Biochemist: The target is an NADPH-dependent FMN reductase-like domain-containing protein from Alphaproteobacteria.

Its sequence is: MTKLLGISGALRKASTNTGLLRALKEMTPAHDSFDIATLHGIPLFDEDDEAATGKPEAVKVLDARIRAADGIVIACPEYNFSVPGVLKNATDWLSRGGSPFRWKRVGIVGAGGGQFVGTARAQYHLRQNLQALQAITMPRPEVFVNHNEEKFDAAGNLIDAETRRHLGKWFESFLEWVEKRP

The starting minibinder is: HLTLAELEARSDALYEERNDLVVELVYVYMKMDANYIAARRQIEQSGGKKAPEIIRRYEPRMRELKVEAAPIIAKLLPVMAQMKEVAAAIARQ

The predicted pose of the binder on its target:
């Protein structure tokens, strides 16, 4: 049994990036599990708050879920050519006192509205962040979903058949990546 | 007239080619971002007073980068068009 955790980098309910995680959950083999975490309720990182009261409960819960998972999939939207503020903030908190991503198998997916790149710039910034967090991130294949307005419904669910099929092939590669061990 | 399996193999090959070209394009976009940031920094250091002169100084590099991006985009557009055609053919199966 492979236990997977999807982390959405978007807060809004209809985000296509959360929709990518829902599609992966639907594709998950019956003997495996895929749970989805959102980043709601994580306060802004402040070292004074850390010194006074330690990590917030929402961060402790997310930390424990990451440590318990065999693999992590991060759905990364692109805001201002980069990683969303809420995702960066969560990883800043998670890094304190030892990263739960250390040696963790991680995959990255993303969906954006532009013509070409999807969220590729944000994904490469996130790869740098994950390297600092000591994650073992799958280098290829990659998921750069473009024209998300045509490929998802109004609720953010993935409806484009070929995009869904390619995501499935990516997921097969990711499951193999998670099974690889030092 | 291709079989479903042949259409899916074609789709997979196009998807890989498109992703490789996206990576190439992103590299050029990062250079464009760096050029823009350099121009903005100089404008801010001048208090905004020399903005037209500074923008004109950075324009030739931006034009060079657009020339660098053009062949990548020229390859991307037909790949993406073929992906759409293959997806439609699969849907008709």
């Amino acid at each position: 049994m492979t236990k997977l955790l999807g982390i959405s980098g978007a807060l809004r309910k209809a985000s296509t990036n959360t929709g990518l995680l829902r599609a992966l959950k639907e594709m998950t083999p019956a003997h495996d599990s895929f749970d989805i975490a959102t980043l709601h309720g994580i306060p802004l990182f402040d070292e004074d708050d850390e010194a006074a009261t330690g990590k917030p409960e929402a961060v402790k819960v997310l930390d424990a879920r990451i440590r318990a998972a065999d693999g992590i999939v991060i759905a990364c939207p692109e805001y201002n050519f980069s990683v969303p503020g809420v995702l960066k903030n969560a990883t800043d908190w998670l890094s304190r006192g030892g990263s739960p991503f250390r040696w963790k198998r991680v995959g990255i997916v993303g969906a954006g509205g532009g013509q070409f790149v999807g969220t590729a710039r944000a994904q490469y910034h996130l790869r740098q962040n994950l390297q600092a967090l000591q994650a073992i991130t799958m280098p290829r294949p990659e998921v750069f979903v473009n024209h998300n307005e045509e490929k998802f419904d109004a609720a953010g669910n993935l409806i484009d058949a070929e995009t869904r099929r390619h995501l499935g092939k990516w997921f097969e590669s990711f499951l193999e990546w998670v099974e690889k061990r030092p | 007239h291709l079989t479903l399996a042949e259409l899916e193999a074609r789709s997979d090959a196009l998807y890989e080619e498109r992703n490789d070209l996206v990576v190439e394009l992103v590299y050029v976009y990062m250079k464009m971002d760096a050029n823009y940031i350099a121009a903005r920094r100089q404008i801010e250091q001048s208090g905004g007073k020399k903005a037209p002169e500074i923008i004109r100084r950075y324009e030739p590099r931006m034009r060079e980068l657009k020339v660098e991006a053009a062949p990548i985009i020229a390859k991307l557009l037909p790949v993406m068009a073929q992906m759409k055609e293959v997806a439609a053919a699969i849907a008709r199966q």

Structural biologist: All the structures and binding effects here are computed, not measured, and may be mistaken.

Biochemist: What does R18F/D33V/M80Q do to the binder?

Structural biologist: It is predicted to be tolerated, with no gain, so the starting design stays. In helix 1, Phe18 rests against target Phe116 but lacks Arg18's hydrogen bonds to Asn146 and the backbone of Phe116 and Phe144. Val33 loses contact with target Phe81. In helix 2, Gln80 adds hydrogen bonds to target Gln115, which may compensate.

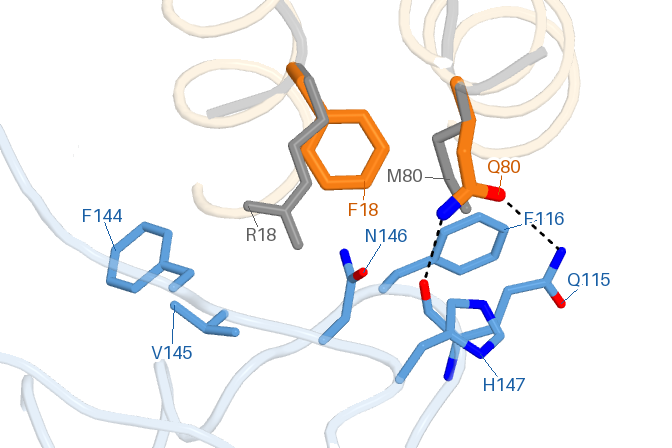
R18F/M80Q, with old side chains in gray, new ones in orange, and target residues including Gln115, Phe116 and Phe144 in blue. Throughout, dashed lines are the polar contacts of just the one model drawn; the description keeps to bonds found in a majority of the models.

Biochemist: How about S11N/V26F/M80A?

Structural biologist: That ranks worse. Ser11 normally hydrogen-bonds to target Glu162, Arg165 and His166, Val26 lies against target Val117 and Arg121, and Met80 against target Phe116. The variant cannot be placed reliably, so its contacts offer no explanation.

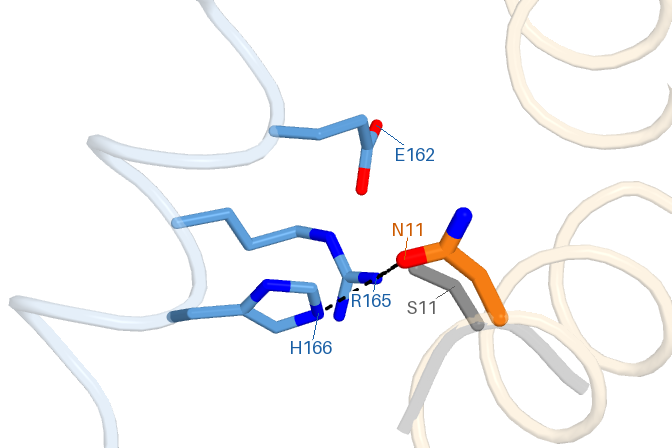
S11N beside target Glu162, Arg165 and His166.

Biochemist: And R18L/V23L/V26F?

Structural biologist: It is predicted to bind worse. Leu18 makes no lasting contact, Leu23 keeps valine's partners, target Tyr124 and Phe144, and Phe26 trades target Val117 for Tyr124. Losing arginine's hydrogen bonds with little in return may hurt, as may the bulk at 26, despite a new salt bridge from binder Lys84 to target Glu150.

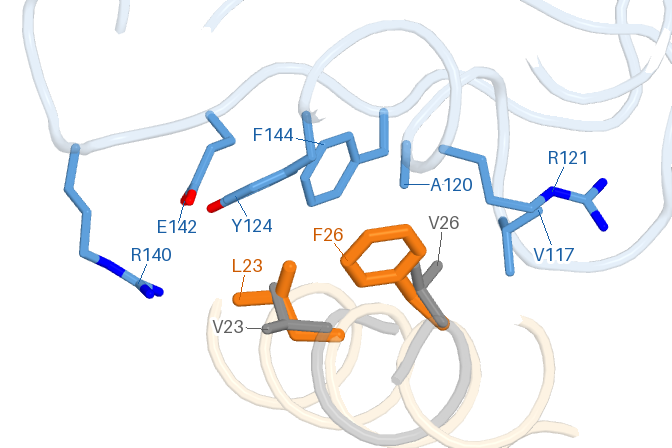
V23L/V26F near target Val117, Arg121, Tyr124 and Phe144.

Biochemist: What happens early in helix 1 with E8K/S11A/D12Q?

Structural biologist: The set is predicted to be damaging. Ala11 has no hydroxyl to make serine's hydrogen bonds, and neutral Gln12 gives up Asp12's salt bridges to target Arg165 and Lys169. Lys8 still touches that arginine but loses a backbone hydrogen bond to it. This basic stretch of target helix probably prefers an acidic partner.

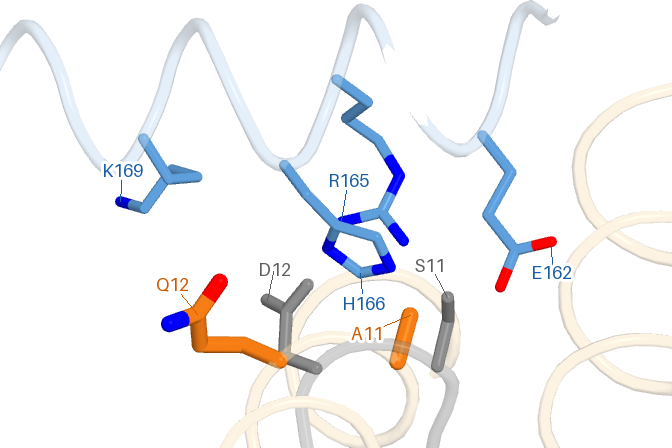
S11A/D12Q facing target Glu162, Arg165, His166 and Lys169.

Biochemist: How does E8F/Y29R/L76Q fare?

Structural biologist: It ranks about level and is not kept. Phe8 preserves the hydrogen bond to target Arg165, which uses backbone and so needs no glutamate. Arg29 only grazes the target where tyrosine lay against Val117 and Arg121. Gln76 stays against target Phe116 and adds a bond to its backbone, perhaps offsetting that loss.

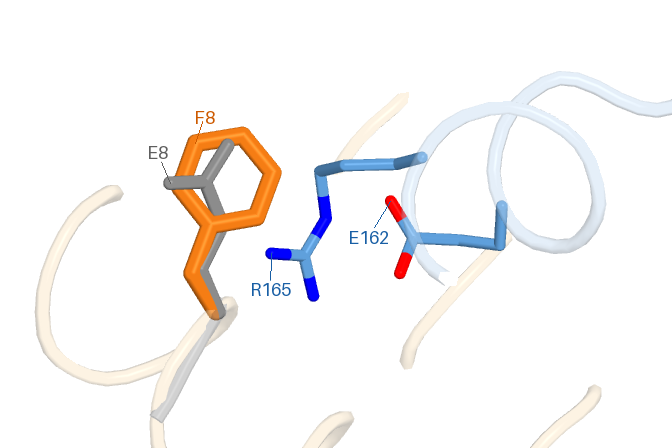
E8F next to target Glu162 and Arg165.

Biochemist: What about V22A/V26M/K75Q?

Structural biologist: These are predicted to be tolerated, leaving the best design so far unchanged. Small Ala22 gives up most of valine's packing with target Val117 and Phe144, while flexible Met26 reaches target Ala120, Arg121 and Tyr124, possibly making up for it. Position 75 has no regular target partner before or after.

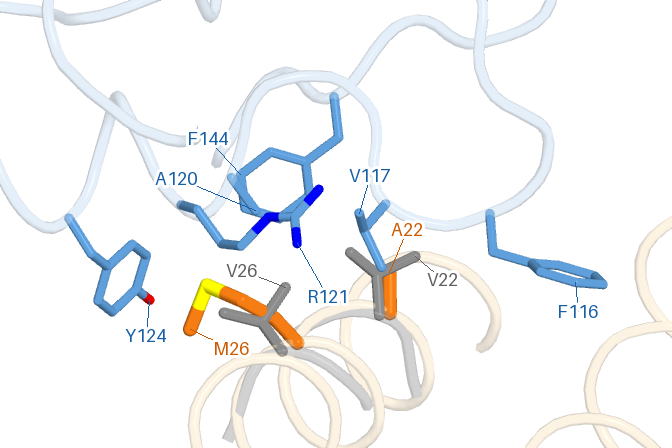
V22A/V26M among target Val117, Ala120, Arg121, Tyr124 and Phe144.

Biochemist: And the trial with E8W/D12S/L77E?

Structural biologist: It ranks worse. Short, uncharged Ser12 cannot form the salt bridges to target Arg165 and Lys169, and both Trp8 and the unchanged Ser11 lose hydrogen bonds to that arginine. Glu77 puts a charge where leucine met the ring of target Phe116, which may also be costly.

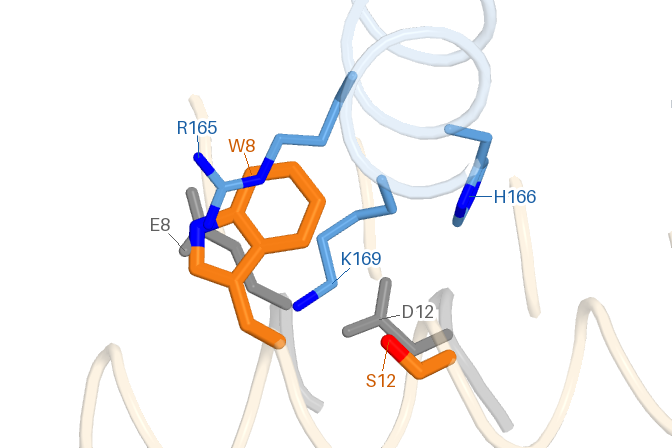
E8W/D12S with target Arg165, His166 and Lys169.

Biochemist: What comes of R18Q/V23L/I73M?

Structural biologist: Predicted binding is much the same, so none is adopted. Gln18 keeps the hydrogen bond to target Asn146 but not those to the backbone, suggesting arginine is replaceable. Leu23 and Met73 remain hydrophobic and keep their aromatic target partners, Tyr124 and Phe144 for the former and Phe116 for the latter.

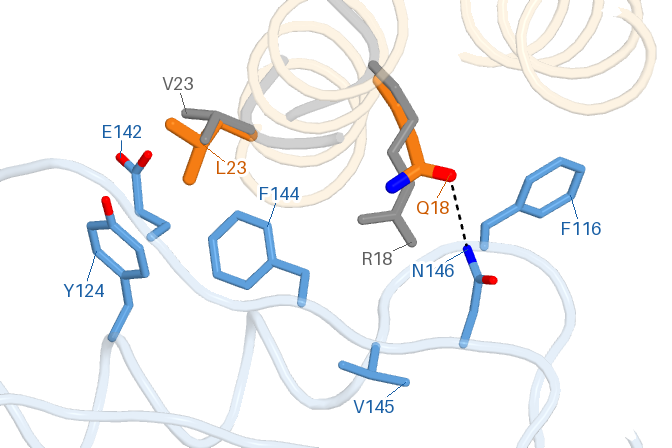
R18Q/V23L near target Phe116, Tyr124, Phe144 and Asn146.

Biochemist: Where does S11Q/Y15L/I90N land?

Structural biologist: It ranks far worse. All the original residues engage one target helix: Ser11 through hydrogen bonds, Tyr15 against its His166, and Ile90 against its Glu162. Changing them together may undo that anchor, but no dependable arrangement of the complex emerges to confirm it.

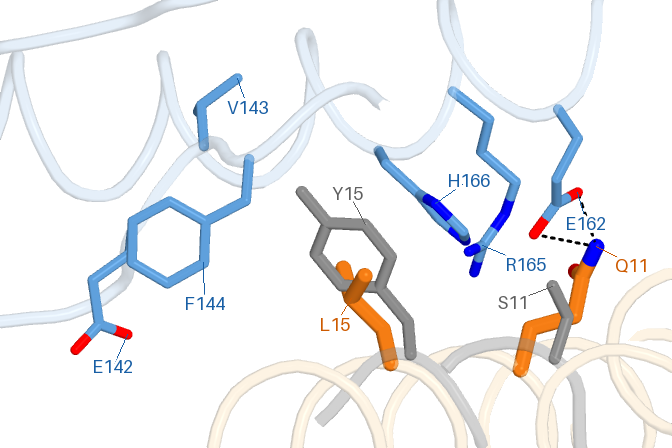
S11Q/Y15L with target Phe144, Glu162, Arg165 and His166.

Biochemist: What does R18T/V22Y/A87Y do?

Structural biologist: It is predicted to be severely damaging, and the binder's placement becomes uncertain. Val22 sits against target Val117 and Phe144, and Ala87 against target Glu162, so tyrosines may simply not fit. Threonine is probably also too short for Arg18's hydrogen bonds.

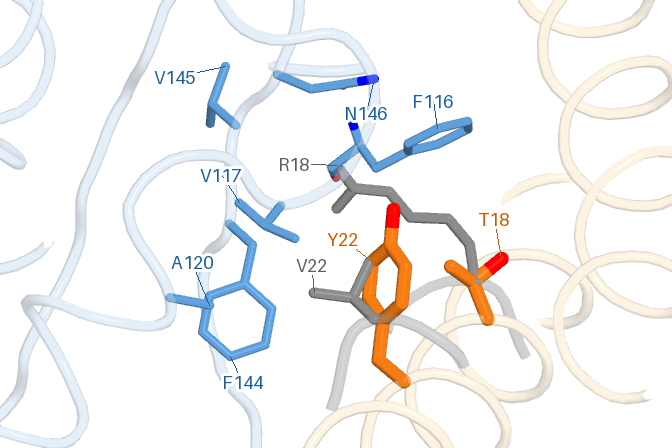
R18T/V22Y laid onto the earlier design's pose, near target Phe116, Val117, Phe144 and Asn146.

Biochemist: How about D12E/R18Q/L25R?

Structural biologist: This is predicted to bind worse, with no trustworthy model of its contacts. R18Q appears in an earlier tolerated set, so suspicion falls on the others. Glu12 keeps the charge but may be too long for aspartate's salt bridges, while Arg25 brings charge to where leucine meets target Phe116.

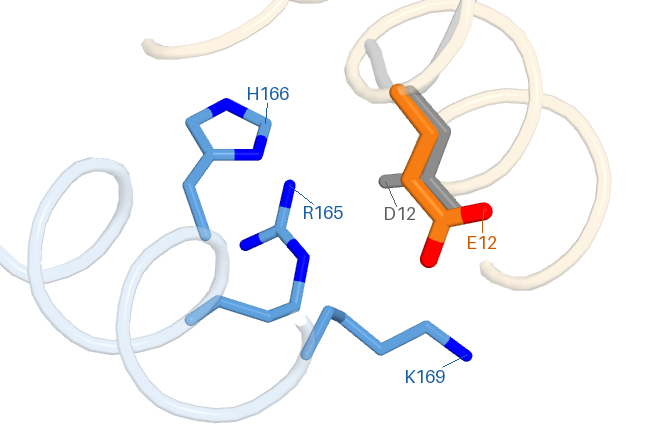
D12E beside target Arg165, His166 and Lys169.

Biochemist: And D12T/D33S/I90G?

Structural biologist: That ranks far worse. It removes the acid paired with target Arg165 and Lys169, shortens the residue touching target Phe81, and deletes the side chain resting on target Glu162. Glycine may also loosen helix 2. The modelled complex is too uncertain to distinguish these causes.

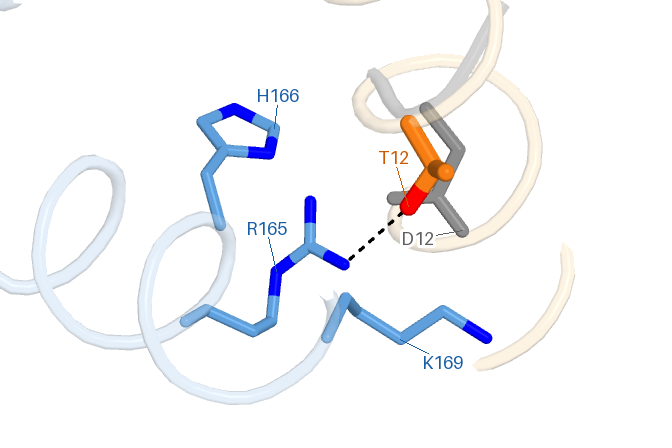
D12T with target Arg165, His166 and Lys169.

Biochemist: What is the result of D12H/L76M/I90Q?

Structural biologist: It is predicted to be damaging. His12 touches target Lys169 without aspartate's salt bridges, and binder Glu8 lets go of target Arg165. Gln90 gains a hydrogen bond to that arginine, apparently too little to compensate, while Met76 covers target Phe116 as leucine does.

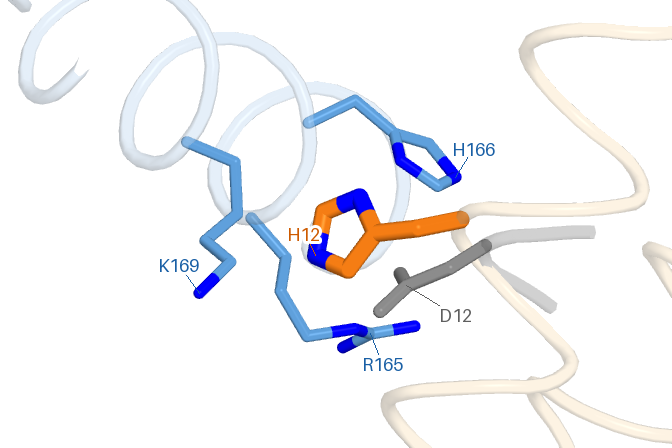
D12H facing target Arg165, His166 and Lys169.

Biochemist: How does L25I/V26T/L76K compare?

Structural biologist: It ranks worse, so the start is still the best design so far. Ile25 and Lys76 both keep contact with target Phe116, while the more polar Thr26 shifts from target Val117 toward Ala120 and Tyr124. Binder Met80 loses its packing on Phe116 and Arg18 its bond to that residue's backbone, so the fit around this loop may be disturbed.

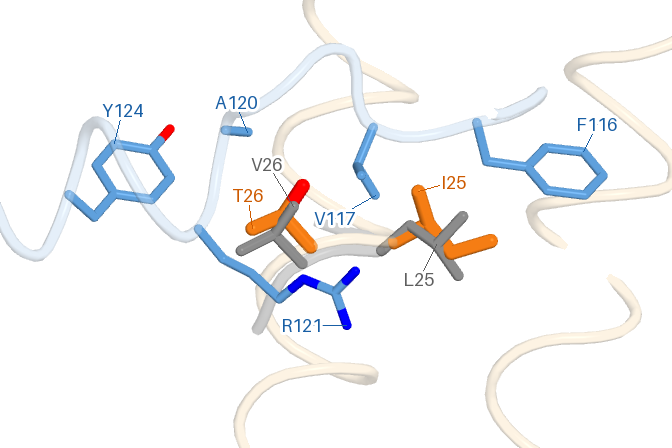
L25I/V26T near target Phe116, Val117, Ala120, Arg121 and Tyr124.

Biochemist: What about V23P/Q42E/R57K?

Structural biologist: It ranks better and becomes the best design so far. Pro23 keeps valine's contact with target Tyr124 but loses Phe144, and positions 42 and 57 have no consistent target contact. Binder Val26 now also reaches Tyr124. Proline usually strains a helix, and a bend might suit this surface, but the contacts do not really explain the gain.

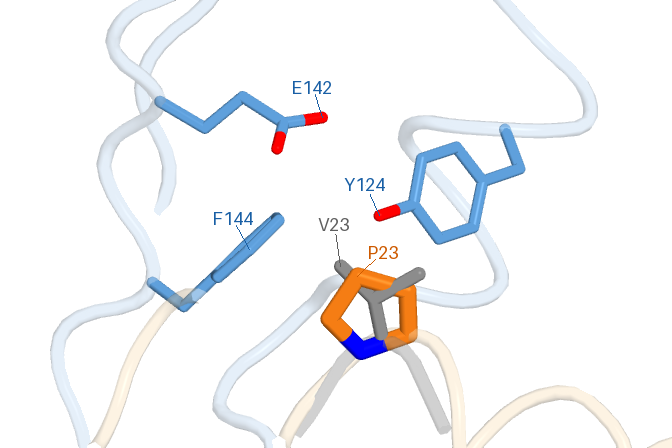
V23P beside target Tyr124, Glu142 and Phe144.

Biochemist: On that background, what does V26A/Y29Q/M80Q do?

Structural biologist: It is predicted to be advantageous, and all three carry forward. Ala26 only skims the surface that valine pressed against, Gln29 keeps tyrosine's contacts with target Val117 and Arg121, and binder Pro23 now meets target Phe144. Gln80's amide hydrogen-bonds to the backbone of target Gln115, which methionine did not. Smaller side chains may let the helix settle closer. M80Q also appears in an earlier neutral set, so it cannot take the credit alone.

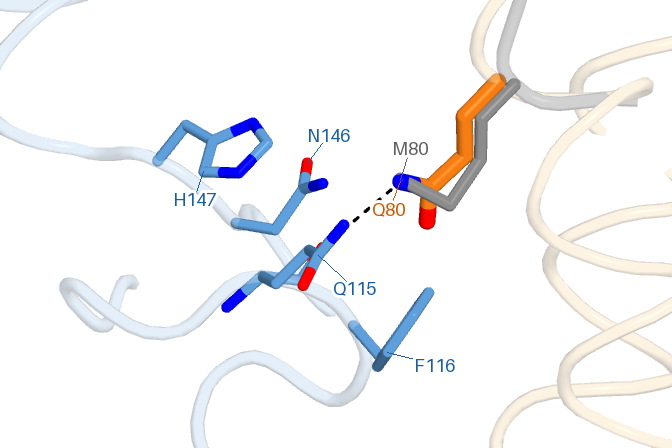
M80Q with target Gln115, Phe116, Asn146 and His147.

Biochemist: And adding E6Q/Y27F/I37L?

Structural biologist: The result is predicted to bind better and is now the best design so far. Tyr27 has no stable contact, whereas Phe27 lies against target Tyr124, so dropping the hydroxyl may favor packing between the rings. Positions 6 and 37 do not engage the target, though indirect effects are possible. Binder Ser11 loses its bond to target Arg165.

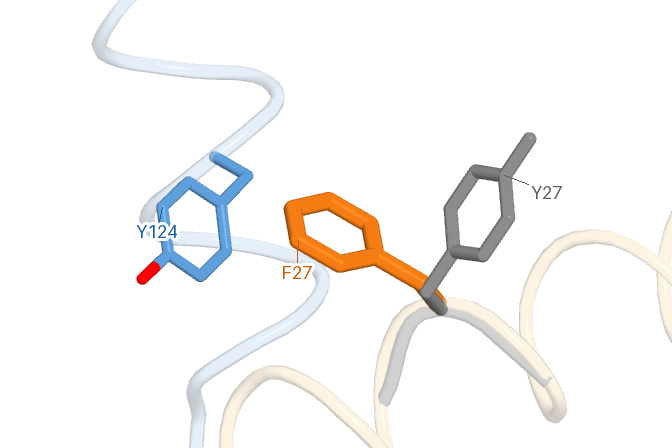
Y27F next to target Tyr124.

Biochemist: What happens with R18Y/V22L/D33N?

Structural biologist: It ranks far worse and is dropped. Tyr18 bonds to target Asn146 and the Phe116 backbone but loses the Phe144 backbone. Leu22 adds target Phe116 to valine's contacts, and Asn33 still touches target Phe81 but lacks the salt bridge Asp33 now makes with target Arg121. Crowding and the lost charge pair may matter, although so much contact survives that the size of the drop is unexplained.

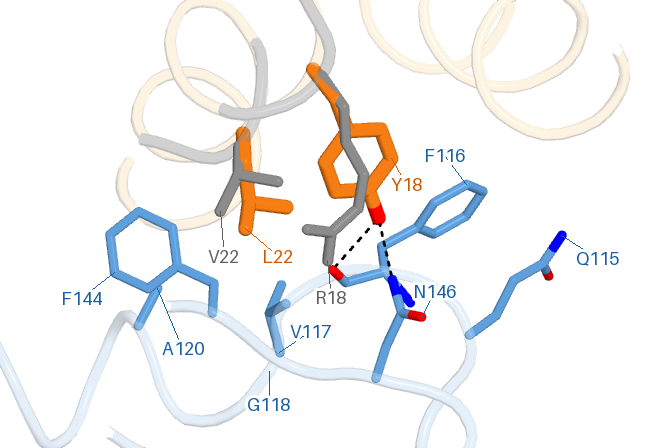
R18Y/V22L among target Phe116, Val117, Phe144 and Asn146.

Biochemist: Which design is best overall?

Structural biologist: The one combining V23P/Q42E/R57K, V26A/Y29Q/M80Q and E6Q/Y27F/I37L. It ranks far better than the start, and its interface is predicted with confidence.

Its sequence is: HLTLAQLEARSDALYEERNDLVPELAFVQMKMDANYLAARREIEQSGGKKAPEIIRKYEPRMRELKVEAAPIIAKLLPVQAQMKEVAAAIARQ

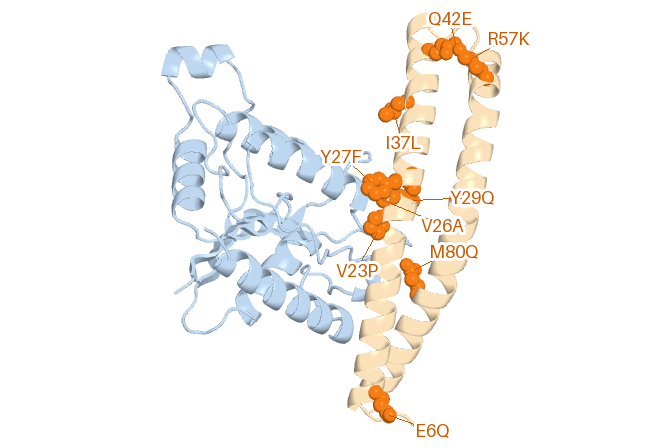
The whole final complex, with the target pale blue, the binder pale orange, and side chains that differ from the start as orange spheres.

Biochemist: So what does this target want from a binder?

Structural biologist: The mutations come in groups, so single-position preferences are inferences. Against the target helix bearing Glu162, Arg165, His166 and Lys169, the predictions favor a small hydrogen-bonding Ser11 and an acidic Asp12, supported by Tyr15 and Ile90. Every set replacing position 11, 12 or 90 ranks worse.

Along the target loops, they favor compact Val22 against Val117 and Phe144, and hydrophobic Leu25, Ile73, Leu76 and Leu77 around Phe116. Binder Arg18, Asn19 and Gln80 supply hydrogen bonds to the target backbone, while Asp20 and Asp33 pair with target Arg140 and Arg121, respectively. Near target Arg121 and Tyr124, the favored combination is Pro23, small Ala26, aromatic Phe27, and the flexible Gln29 and Met30.

The predictions argue against removing the charge at 12, enlarging 22, placing phenylalanine at 26, or adding charged side chains to the hydrophobic cluster around target Phe116.